Scientist: A tryptophan lies among tyrosines and histidines on a helical face of our target, bacteriohemerythrin from Thermosynechococcus. The binder is a nanobody, and both chains are numbered sequentially, with no antibody scheme.

Target: MALTYFEWTDELKTGVAMIDAHHRELVEAVNDLAGAINRGEGRGAIQRLLAFLRYYAEWHFEKEESCAHQAQCPLAETNCQAHRQFLTLLQDFQSAYRQSPEDESLPTRLHESLANWLVSHIMKIDKKIGEYLNAQSPASS

Starting nanobody: QLQLVESGGGLVQAGGSMRLSCAASRNIKYDALGWHRQAPGKQRELVAKILGSRTKYADSVKGRFTISRDNTKNTVYLQMNSLKVEDTAVYYCAAEDPATDAEYWGQGTQVTVSS

What does R54L, in CDR2, do?

Colleague: Predicted affinity rises. Like every outcome and structure here, that is computed rather than measured. The arginine rests only against target W59, whereas leucine nestles among H22, Y56, W59, H60 and K63. This largely aromatic pocket probably prefers a hydrophobic side chain to a long, charged one. Binder K49 and L51 also gain contact with W59, although some packing on target R48 goes. This mutant becomes the template, the best design so far, on which swaps are made and judged.

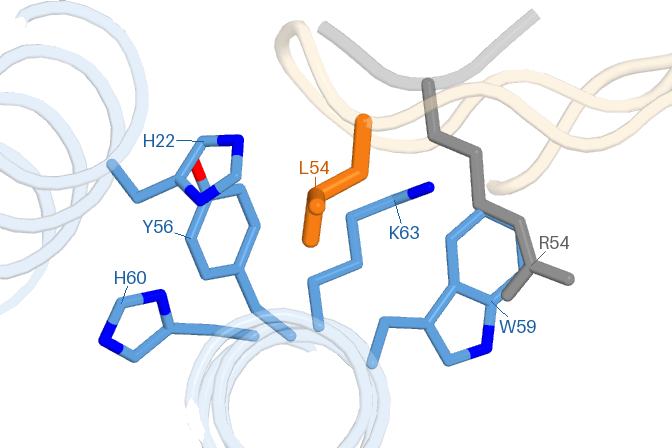
R54L, with the old side chain gray, the new one orange, and target H22, Y56, W59, H60 and K63 blue. Here and below, any dashes link polar atoms that lie close in one sampled model; the text counts only contacts that most of the models share.

Scientist: And A99T, in CDR3?

Colleague: Predicted affinity holds level, so the template stays. Threonine leans on target Q47 just as alanine does, and its hydroxyl finds no new partner.

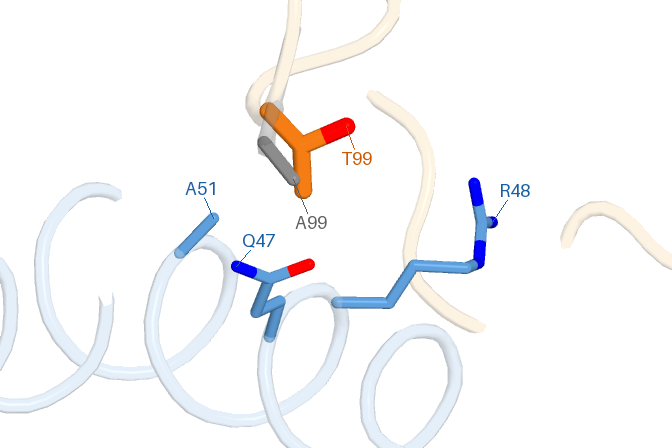
A99T beside target Q47, R48 and A51.

Scientist: What about D31N, G52I and P98N together?

Colleague: A large predicted loss. In the template, D31 forms a salt bridge with target R48, G52 grazes target E25, F52 and Y56, and P98 lies against target A51 and Y55. The mutant cannot be placed reliably, so its contacts are unknown. Lost charge, crowding at the glycine or a looser CDR3 could each contribute.

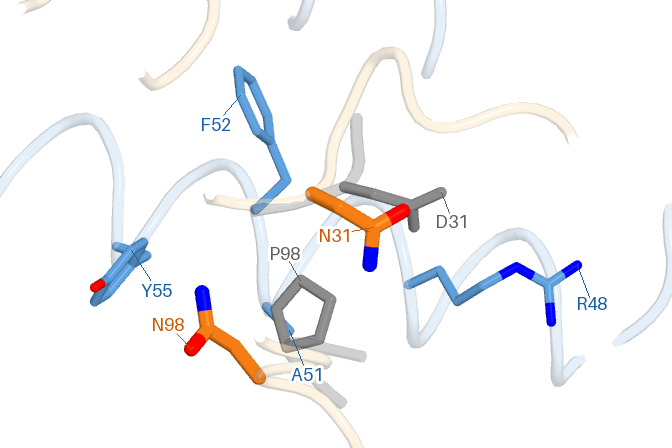
P98N and D31N with target R48, A51, F52 and Y55.

Scientist: How does Y30D with A99L fare?

Colleague: It underperforms badly in silico, again without a trustworthy binding geometry. Y30, in CDR1, covers target L49 and F52 and hydrogen-bonds to D32. An aspartate there might be repelled by D32, but the leucine replacing A99, next to target Q47, could share the blame.

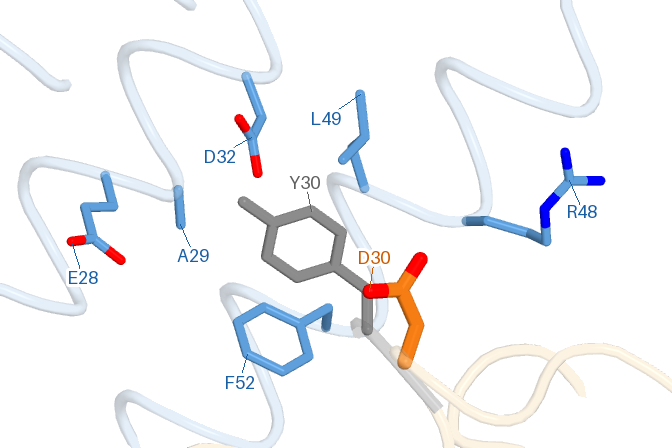
Y30D near target D32, R48, L49 and F52.

Scientist: What happens with S53N and A99D?

Colleague: The pair is expected to enhance affinity, and both swaps enter the template. S53 hydrogen-bonds to target E25. The longer asparagine instead rests on E25 and bonds to target Y56 and the backbone of A21. D99 keeps target Q47 and adds A51, while binder E96 gains a hydrogen bond to target Y55. The amide's reach may help, but neither swap is tested alone.

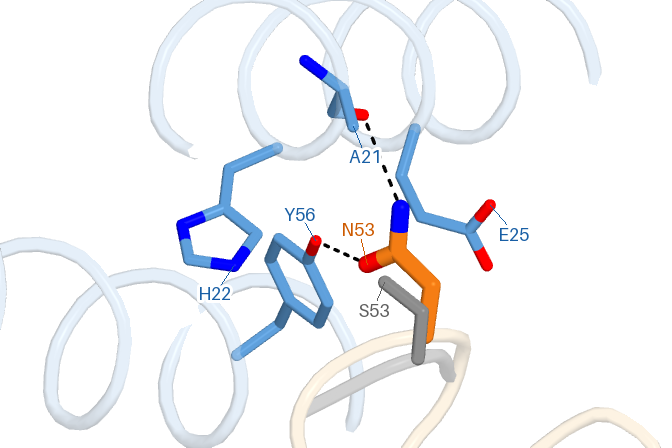
S53N among target A21, H22, E25 and Y56.

Scientist: And A32L, K56D and E96F?

Colleague: This mutant outperforms the template in silico and replaces it. At binder position 56, lysine's salt bridge to target E62 gives way to aspartate's bridge to K63, and the aspartate hydrogen-bonds to W59 while still lying against it. Binder position 32 shifts its contact from target Y55 to W59, and F96 trades glutamate's hydrogen bond for packing against Y55. Better coverage of these aromatic rings plausibly helps, though the credit belongs to the set.

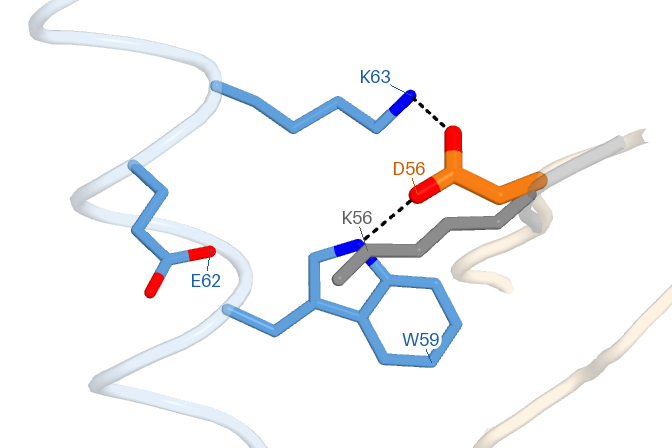
K56D with target W59, E62 and K63.

Scientist: What does K49F do?

Colleague: Predicted affinity falls, so lysine stays. K49 lies against target W59, whereas phenylalanine hardly meets it, and binder D56 loses its hydrogen bond to that tryptophan. A flexible chain seems to fit this spot better than a rigid ring.

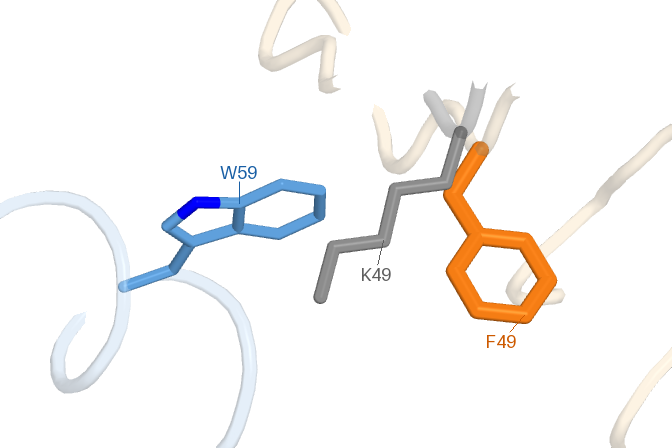
K49F next to target W59.

Scientist: How about Y30Q?

Colleague: There is no real predicted change, and the template keeps tyrosine. Glutamine gives up the hydrogen bond to target D32 and the contact with R48, yet still covers L49 and F52. Apparently neither the ring nor that bond is essential.

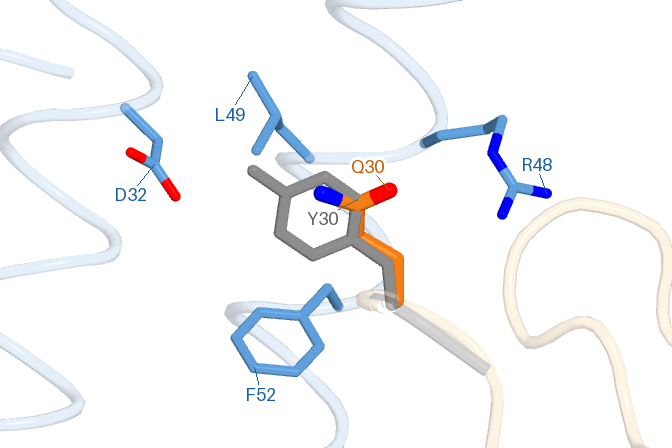
Y30Q with target D32, R48, L49 and F52.

Scientist: And D31Y, D99V and A102I?

Colleague: The mutant ties in silico and is set aside. Tyrosine only brushes target R48, so the D31 salt bridge is gone. V99 keeps R48 but leaves Q47, and binder position 102 has no lasting contact either way. The bridge may be dispensable, or a new hydrogen bond from binder D101 to target Y55 may compensate.

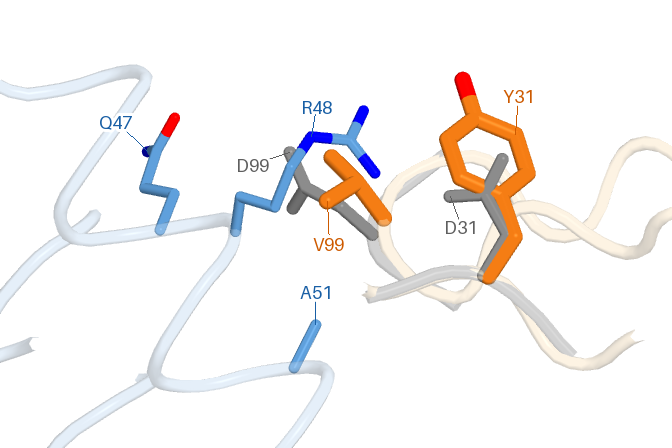
D99V and D31Y near target Q47, R48 and A51.

Scientist: What comes of Y30I with L54V?

Colleague: Predicted affinity falls sharply. I30 retains target R48 and F52 but loses L49 and the bond to D32. The shorter V54 no longer reaches target H60, and the hydrogen bond from binder D56 to W59 disappears. Side chains that branch near the backbone may fill these sites poorly, though their effects cannot be separated here.

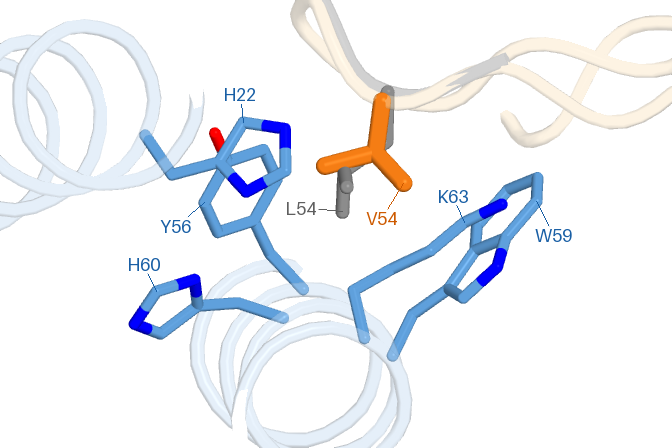
L54V among target H22, Y56, W59, H60 and K63.

Scientist: What about R26Q, I50M and D101M?

Colleague: They are expected to leave affinity about the same, and none is kept. Q26 removes a positive charge near target R48 but makes no stable contact. The methionines, like the residues they replace, merely skim the target, M50 at W59 and M101 at Y55. These positions look peripheral.

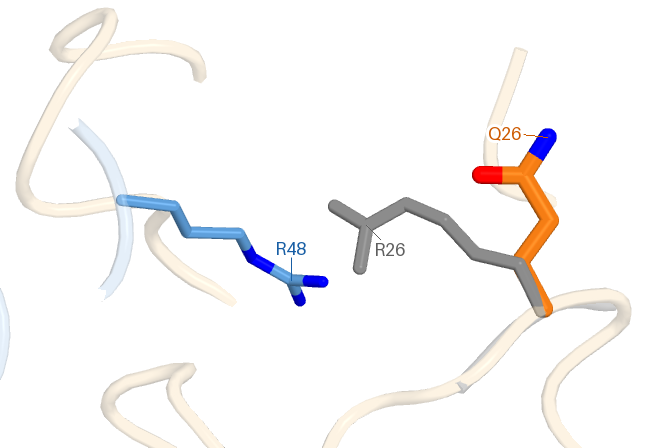
R26Q beside target R48.

Scientist: And L51Y, T55Q and D99T?

Colleague: That brings a steep predicted loss. Y51 meets the same target residues as leucine, namely F52, Y55, Y56 and W59, so its contacts alone explain little. Q55 loses the backbone hydrogen bond that T55 makes to target K63, while T99 exchanges packing on target R48 for a backbone hydrogen bond with target R98. Binder D56 also loses its bond to W59, and F96 comes off Y55. Bulkier CDR2 residues may be displacing their neighbours.

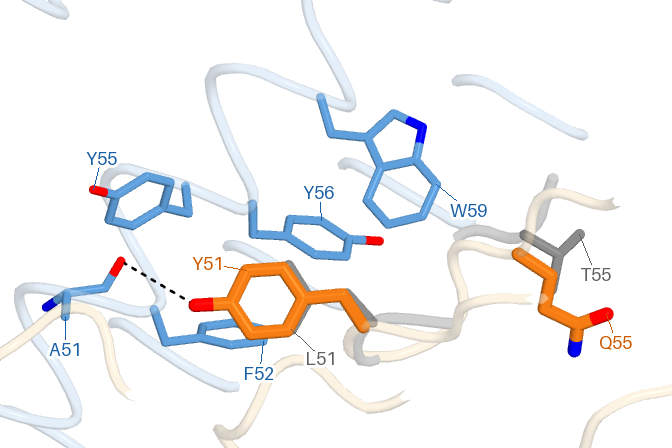
L51Y and T55Q with target A51, F52, Y55, Y56 and W59.

Scientist: How do N53T, D99Y and A102V fare?

Colleague: They are expected to reduce affinity. T53 still bonds to target Y56 but misses A21 and E25. Y99 keeps its neighbours and adds a hydrogen bond to target Q47, and V102, like alanine, has no consistent partner. Threonine's shorter reach is a plausible cause, though it is not isolated.

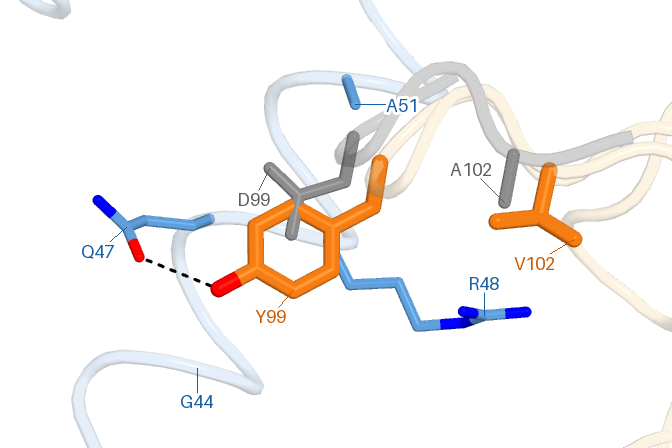
D99Y and A102V with target G44, Q47, R48 and A51.

Scientist: What happens with D31T, L54V and F96V?

Colleague: The mutant underperforms in silico. Each swap gives something up: T31 the salt bridge to target R48, V54 the contact with target H60, and V96 the packing against target Y55. Binder D97 loses its bridge to R48 as well. Any of these could matter.

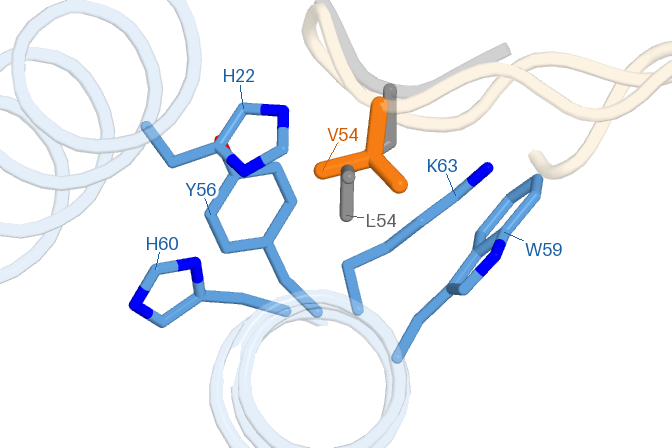
L54V with target H22, Y56, W59, H60 and K63.

Scientist: And K29R?

Colleague: Predicted affinity is essentially unchanged, so lysine remains. Arginine keeps the salt bridge to target D32 and adds one to E25. The contacts don't explain why that brings no benefit.

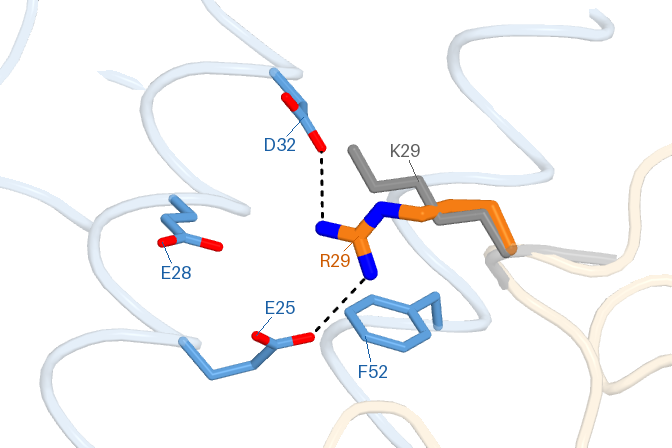
K29R near target E25, E28, D32 and F52.

Scientist: Which design is best overall?

Colleague: The template carrying A32L, S53N, R54L, K56D, E96F and A99D. It shows a large predicted gain over the start, and its interface is modelled with confidence.

Final nanobody: QLQLVESGGGLVQAGGSMRLSCAASRNIKYDLLGWHRQAPGKQRELVAKILGNLTDYADSVKGRFTISRDNTKNTVYLQMNSLKVEDTAVYYCAAFDPDTDAEYWGQGTQVTVSS

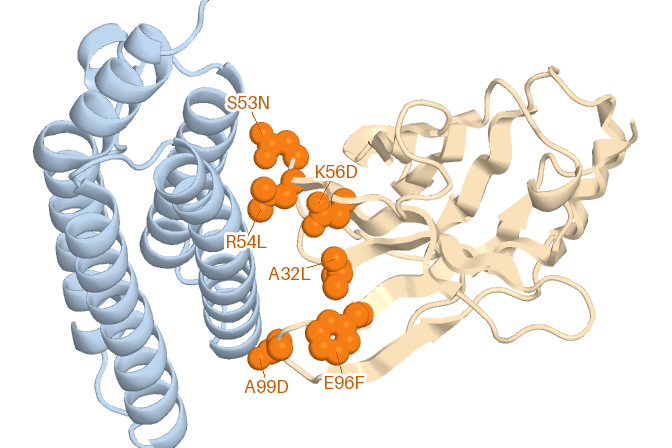
The final complex, with the target pale blue, the binder pale orange, and side chains that differ from the start as orange spheres.

Scientist: So what does this target want from a binder?

Colleague: The predictions favor hydrophobic cover for its aromatic patch, edged with polar contacts. The clearest case is leucine at binder position 54, reaching into the pocket by target W59 and H60. Binder L51 spans the neighbouring rings, L32 and K49 flank W59, and F96 and P98 cover target Y55. At the rim, the favored design has an amide at 53, linking target A21 and Y56, and a short acid at 56, engaging target W59 and K63, although both are supported only by combined swaps. Binder Y30 covers target L49 and F52, where glutamine does about as well. Binder D31 and D97 pair with target R48, and either lysine or arginine at 29 pairs with target D32.

The predictions disfavor phenylalanine at binder position 49. Less certainly, because they come in combinations, they also disfavor valine at 54, aspartate or isoleucine at 30, and extra bulk at 51 or 52. Every mutant that loses the hydrogen bond from binder D56 to target W59 shows a predicted loss, so the fit around that tryptophan looks worth preserving.